The target is a DUF3768 domain-containing protein from the Rhizobium/Agrobacterium group.

Target sequence: MEKVVDPKIFRIRYLNDELRTEGSCRNGRVVAAGRLAQEHEKIGAVAAAVAAFDEWSDGDDPYGEHDFGKLDVDGEAVIWKIDYFSLDELHGSDHPEDPNVTVRILTLMFAEDY

Its binding site combines an alanine-rich helical face, the edge of a β-strand and nearby loops. The binder is a nanobody, numbered sequentially rather than by an antibody scheme.

Starting nanobody: QVQLVESGGGLVQAGGSLRLSCAASGLTDSIYGNGWFRQAPGKEREFVAAIGRDGSTAYADSVKGRFTISRDNSKNTQYLQMNSLKPEDTAVYYCAALSIEEEEEVELQWYWGQGTQVTVSS

Predicted starting complex, target first:
């Protein structure tokens, strides 16, 4: 029997795509980590390439949440990911589909720092 | 804290050229990247071009070789030179600026202009 897809996934995808492509959403933020956080001059090109990302695969996005991706930017491997936290940011969110009770953080990094 | 104003849009014949400008004001020293996005009627906003503070660039495949993004840091202005224009380039073009706020973490903020219309007729 094929696995039943949770209908909340489409709401999660919408919120994740909003944060990635527009740079903001309710209770969302975008951060750079690792070496990328130290190489400020590269952040603009990386962020733009992540915003334009559309190469979804079953290997990297098996549930269609659009919460993770890998790409090459100027010969360097980049990873981006979205994590869901409770509003106090001390725990994972129990309701990632609900932006009123979830802090959504998109992190950009070079793959070496994953 | 950053305001962006686009100019240079208009009506042009297929095969023609246009140059878009985007002037930034406010806390412009915090800008680490600039870009252009476009939105055609009934379609999602799509990436066109970006330039980092180090001069590195990225282009959508659909415009590569025809469009060139550049920046004049002394004027806080970025440009999009659009050559060999096609009817499918018709869209509202939005400039964007990426700002960095650095406290405990390096947080990224996008700022957007209000858009300028580009119409390419056959």
């Amino acid at each position: 029997m094929e696995k039943v897809v949770d209908p909340k996934i489409f709401r999660i995808r919408y919120l994740n795509d909003e944060l990635r492509t527009e740079g903001s959403c309710r209770n969302g933020r975008v951060v750079a980590a690792g070496r990328l956080a130290q190489e400020h001059e590269k952040i603009g090109a990386v962020a733009a390439a992540v915003a334009a990302f559309d190469e979804w695969s079953d290997g990297d996005d098996p549930y269609g949440e659009h919460d993770f991706g890998k790409l090459d930017v100027d010969g360097e491997a980049v990873i981006w990911k979205i994590d869901y936290f409770s509003l106090d940011e001390l725990h994972g969110s129990d309701h990632p589909e609900d932006p009123n009770v979830t802090v959504r953080i998109l992190t950009l990094m070079f793959a070496e720092d994953y | 804290q950053v305001q962006l104003v686009e100019s240079g849009g208009g009506l042009v014949q297929a095969g023609g050229s246009l140059r878009l400008s985007c002037a930034a004001s406010g806390l412009t020293d915090s800008i680490y990247g600039n870009g252009w996005f476009r939105q055609a009627p009934g379609k999602e906003r799509e990436f066109v071009a970006a330039i980092g503070r180090d001069g590195s660039t990225a282009y959508a495949d659909s415009v590569k070789g025809r469009f060139t993004i550049s920046r004049d840091n002394s004027k806080n202005t970025q440009y999009l030179q659009m050559n060999s224009l096609k009817p499918e380039d018709t869209a509202v073009y939005y400039c964007a600026a990426l700002s960095i706020e650095e406290e405990e973490e390096v947080e990224l903020q996008w700022y957007w202009g209000q858009g300028t219309q580009v119409t390419v007729s056959s």

All structures and shifts in binding described here come from computation, not experiment.

At the start, CDR3 lies along the target strand, where binder Val106 and Leu108 form backbone hydrogen bonds with target Ala32 and Val30, and binder Glu105 forms a salt bridge with target Arg29. Framework residues Phe37 and Phe47 cover target Ala48, Ala51 and Ala52, while binder Tyr32 and Ile100 meet target His40. Each mutant is made from the running best and compared with it.

The mutant Y32L/G33M/A58L is predicted to be helpful. In CDR1, Leu32 trades the tyrosine's contact with target His40 for Ile43, and Met33 covers target Gly44 and Ala48, where glycine only grazed Gly44. In CDR2, Leu58 reaches target Ala48 and Ala49, which alanine did not. Small target residues leave room for larger nonpolar partners, and this plausibly outweighs contacts lost by binder Asp54, Leu98 and Ile100. All three changes are carried forward, their separate effects unknown.

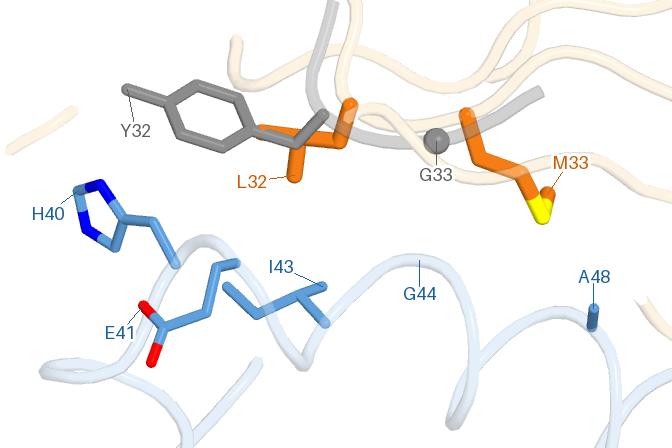
Y32L and G33M are shown near target His40, Ile43, Gly44 and Ala48, with old side chains gray, new ones orange and target residues blue. In every panel, a dashed line is a polar contact in that particular model; the text counts only contacts that most of the models share.

With L58Y/L108F, computed binding goes down. Tyr58 leaves target Ala48 and Ala49 for Ala45. In CDR3, Phe108 keeps leucine's backbone bond and its contacts with target Val30 and Ile43, adding Val31, Ala32 and the target's own Leu108. Either this wider contact brings little, or the departure from the alanine pair outweighs it.

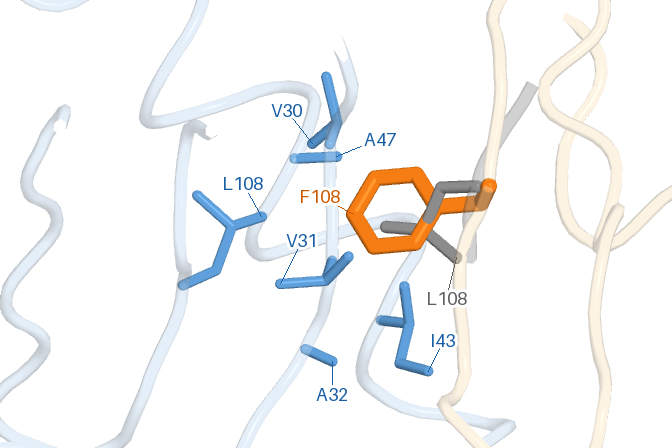
L108F is shown among target Val30, Val31, Ala32, Ile43 and Leu108.

M33F/V106I/L108G underperforms badly in silico. The mutant cannot be placed reliably on the target, so its contacts are unknown. Glycine removes the side chain that rested on target Val30 and Ile43 and may loosen the paired backbone, though the bulkier residues at binder positions 33 and 106 could also contribute.

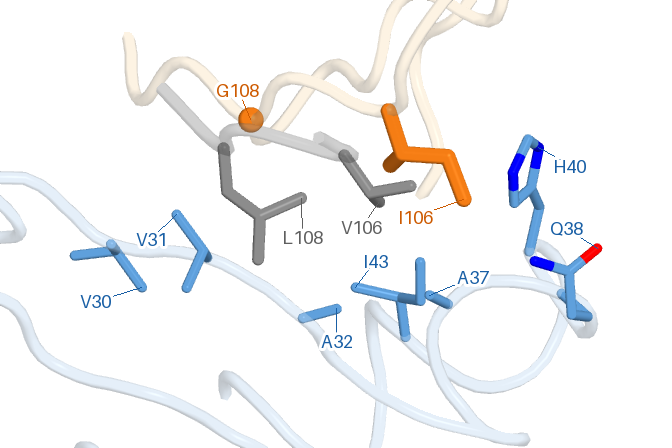
V106I and L108G are overlaid on the earlier design's pose near target Val30, Ala32, Ala37 and Ile43.

The CDR3 pair I100V/V106T is predicted to be harmful. Valine, one carbon smaller than isoleucine, only brushes target His40. Thr106 retains the backbone bond to target Ala32 and the contact with Ala37, but no longer nestles against Ala32. Both changes reduce nonpolar surface, a likely source of the loss.

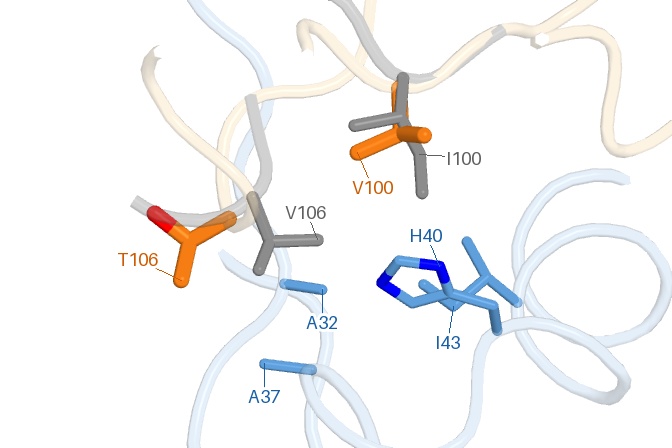
I100V and V106T appear beside target Ala32, Ala37, His40 and Ile43.

L58G/E107D lowers computed binding. Glycine uncovers target Ala48 and Ala49, and Asp107 in CDR3 merely skims target Arg29, against which the longer glutamate lay. Lost reach at either position could account for the result.

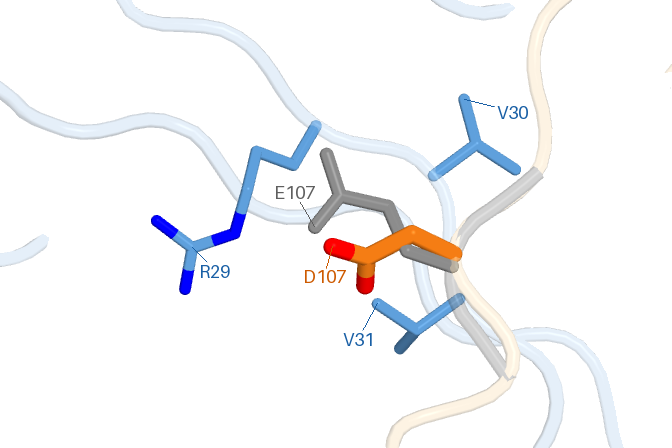
E107D is shown next to target Arg29, Val30 and Val31.

S99L/W110Y, both in CDR3, outperforms the running best in silico. Trp110 touched target Glu22, Gly23 and Ala47, whereas the smaller tyrosine keeps only Gly23. Position 99 has no lasting target contact before or after, and framework Glu44 gains one with target Tyr14. These contacts do not readily explain the gain, which might reflect a better-seated loop. Both changes are kept.

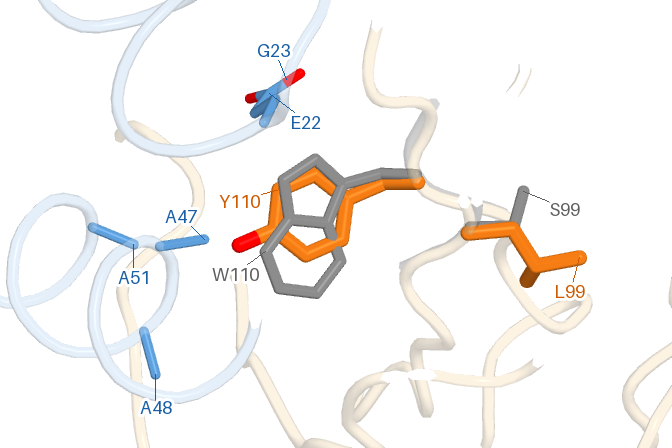
W110Y and S99L are shown with target Glu22, Gly23 and Ala47.

Computed binding falls with L58S/Y110F. Serine gives up leucine's hold on the alanine pair, scarcely reaching target Ala48. Phe110 meets target Gly23 as tyrosine did, and binder Glu44 loses target Tyr14. Lost nonpolar cover at position 58 is the simplest reading, although the missing tyrosine hydroxyl may matter too.

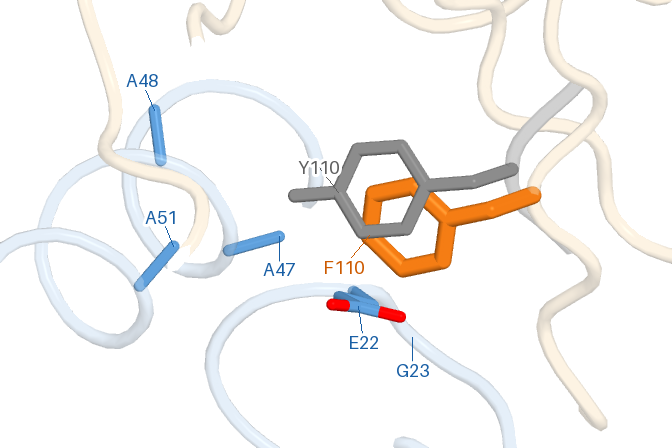
Y110F appears near target Glu22, Gly23 and Ala47.

L58R/L98F/I100F is predicted to be very harmful. Arg58 leaves the alanine pair for a salt bridge with target Asp74. In CDR3, Phe98 presses on target Ala47 and Ala48, where leucine made only glancing contacts, and Phe100 adds target Ile43 to His40. An exposed salt bridge may repay lost nonpolar burial poorly, and the rings may crowd the interface, but no single cause is isolated.

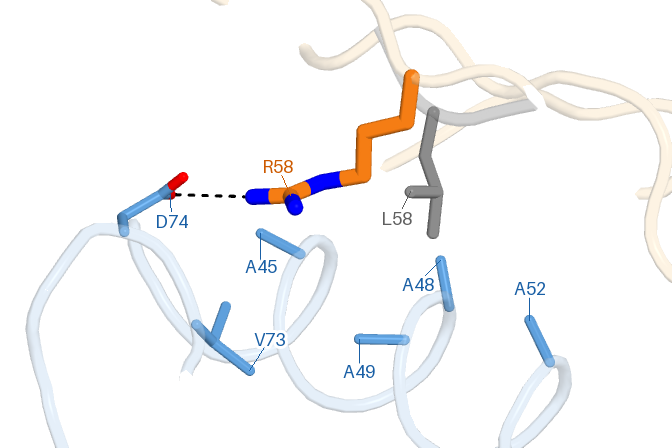
L58R is shown with target Ala48, Ala49 and Asp74.

The single change I100T sends computed binding sharply down. Isoleucine lay against target His40, while threonine finds no steady partner. Elsewhere, binder Val106 loses its packing against target Ala32 and binder Tyr110 gains target Val30. Since both residues are β-branched, isoleucine's larger nonpolar surface probably matters, both for meeting His40 and for positioning CDR3.

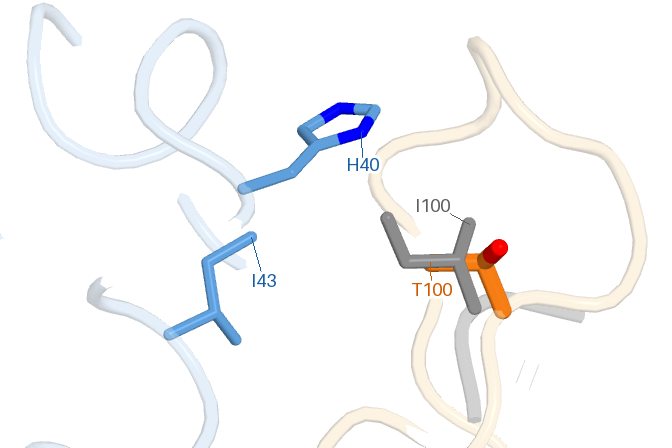
I100T is shown beside target His40 and Ile43.

I100L/L108K underperforms by a wide margin in silico. No trustworthy arrangement of the complex emerges. Lysine would bring a charge against nonpolar target Val30 and Ile43, which is usually costly, though altered branching at binder position 100 may share the blame.

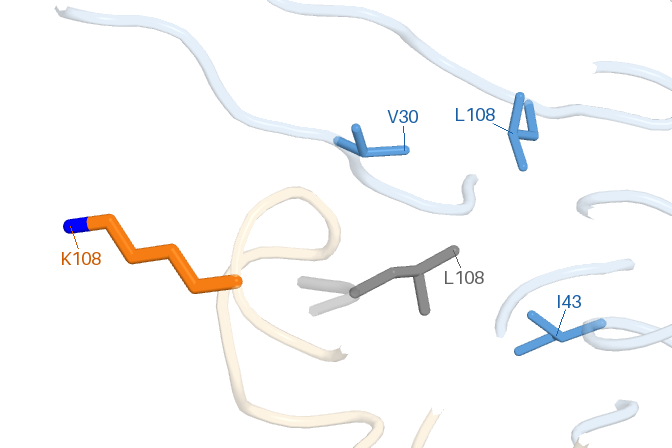
L108K is overlaid on the earlier design's pose among target Val30, Ile43 and Leu108.

For E102D/V106G/Y110R, computed binding drops steeply. Position 102 in CDR3 holds no target contact with either acid. Gly106 preserves the backbone bond but loses valine's packing against target Ala32 and Ala37. Arg110 replaces the ring's contact with target Gly23 by a hydrogen bond to the backbone of target Thr21. Hydrogen bonds seem not to make up for the lost packing.

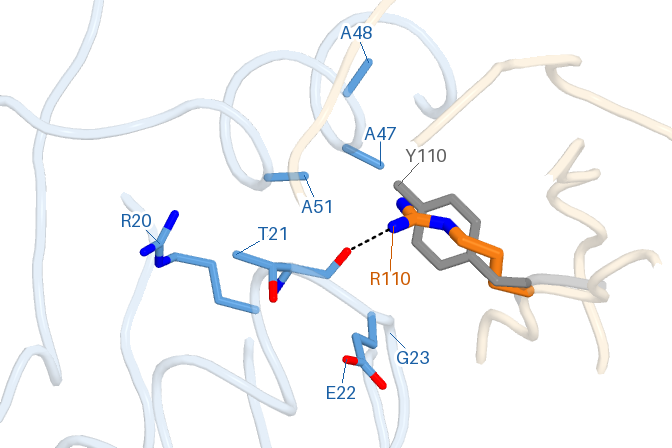
Y110R is shown near target Thr21, Glu22 and Gly23.

A50S/Y110R is predicted to be harmful. Position 50 in CDR2 only grazes target Ala48 as either residue, and Arg110 again exchanges target Gly23 for Thr21. This makes the arginine the likelier cause, and suggests that V106G added to the preceding mutant's larger loss.

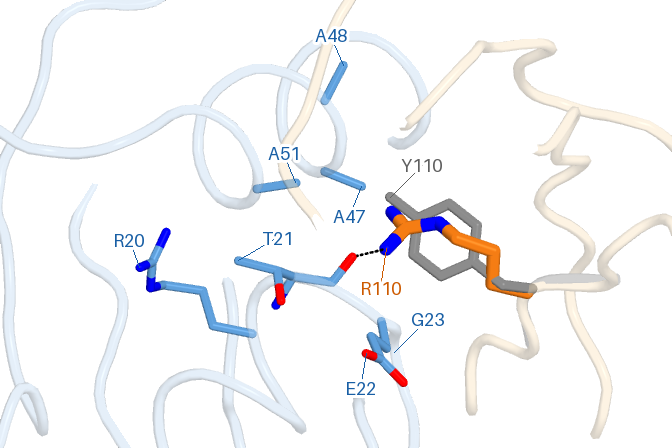
Y110R appears alongside target Arg20, Thr21, Glu22 and Gly23.

L32I/E103I/Y110H underperforms severely in silico. Ile32 adds target Gly44 to Ile43, Ile103 in CDR3 loses glutamate's faint touch on target His40, and His110 meets target Glu22 as well as Gly23. Other CDR3 residues also gain contacts, so the contacts leave this large loss unexplained.

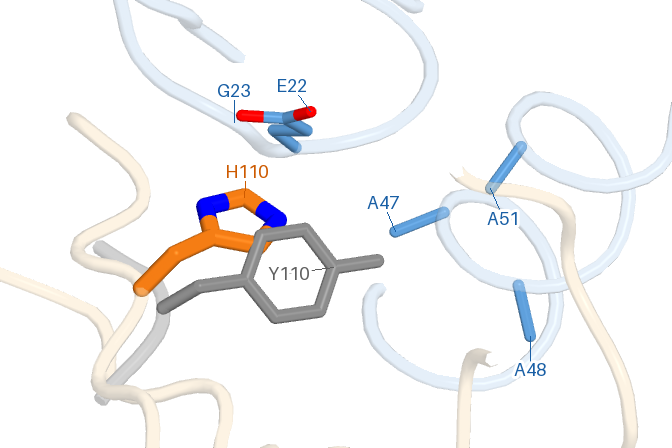
Y110H is shown with target Glu22, Gly23 and Ala47.

D29S, in CDR1, is predicted to be harmless, leaving binding about level. Neither side chain engages the target. The contact between binder Glu44 and target Tyr14 disappears, which suggests that it counts for little. The change is not kept.

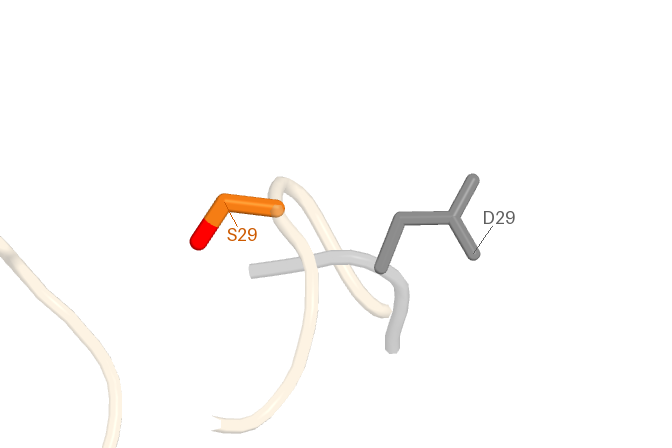
D29S is shown with the old binder overlaid on the new pose and no target residue close enough to draw.

With T57I, in CDR2, computed binding goes up. Neither threonine nor isoleucine holds a target contact, so the effect is probably indirect, perhaps through steadying the segment that carries Leu58. Binder Leu32 now also reaches target His40, while binder Asp54 comes close to the like-charged target Asp74. This mutant becomes the running best.

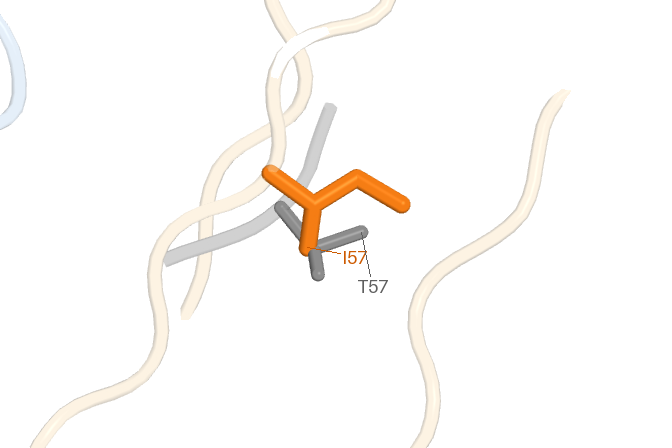
T57I is shown with no target residue near enough to draw.

The CDR2 mutant A50L/D54Y/L58M underperforms in silico. Tyr54 removes the like-charge pairing but hardly reaches target Glu41. Leu50 and Met58 both settle on target Ala45, at the expense of Leu58's contacts with target Ala48 and Ala49, and binder Phe47 loses target Ala52. Poorer cover of these alanines may outweigh any electrostatic relief.

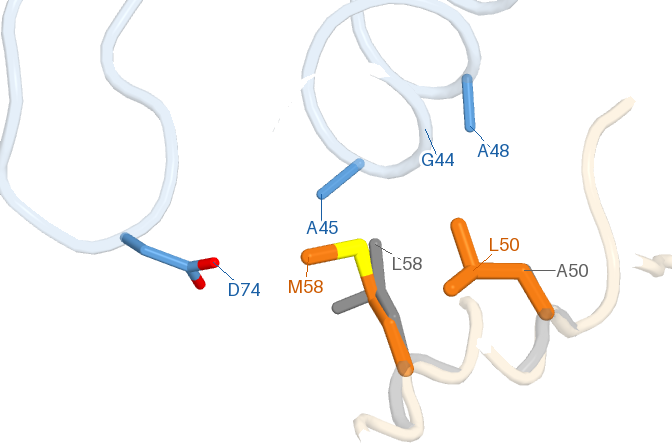
L58M and A50L are shown near target Ala45, Ala48 and Asp74, with the old binder overlaid on the new pose.

The best design overall carries Y32L/G33M/T57I/A58L/S99L/W110Y. It far outperforms the starting nanobody in silico, and its interface is predicted with confidence.

Final nanobody: QVQLVESGGGLVQAGGSLRLSCAASGLTDSILMNGWFRQAPGKEREFVAAIGRDGSILYADSVKGRFTISRDNSKNTQYLQMNSLKPEDTAVYYCAALLIEEEEEVELQYYWGQGTQVTVSS

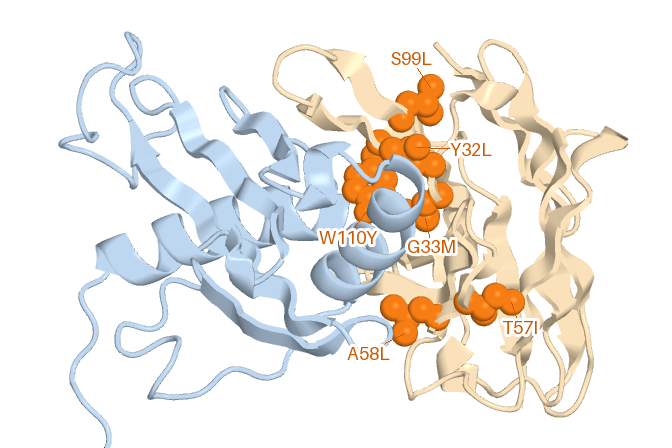
The whole final complex is shown with the target pale blue, the binder pale orange and side chains that differ from the start as orange spheres.

The predictions favor a binder that pairs its CDR3 backbone with target Val30 and Ala32 and supports that pairing with aliphatic side chains. Binder Val106 lies against target Ala32 and Ala37, Leu108 against target Val30 and Ile43, and Ile100 against target His40, with a single-change mutant backing the importance of Ile100. Binder Glu105 and Glu107 accompany target Arg29.

On the helical face they favor nonpolar cover: binder Leu32 at target His40 and Ile43, Met33 over target Gly44, and Leu58 on target Ala48 and Ala49, beside the framework phenylalanines. Every mutant that replaces Leu58 underperforms in silico, though each carries other changes. Binder Tyr110 near target Glu22 and Gly23 is favored jointly with Leu99, and Ile57 helps without a direct contact.

The predictions argue against a small polar residue at binder position 100 and, less directly, against glycine or polar residues at 58, 106 and 108 and arginine at 110. Extra aromatic bulk or a new salt bridge appears to be a poor trade for a nonpolar side chain that already fits.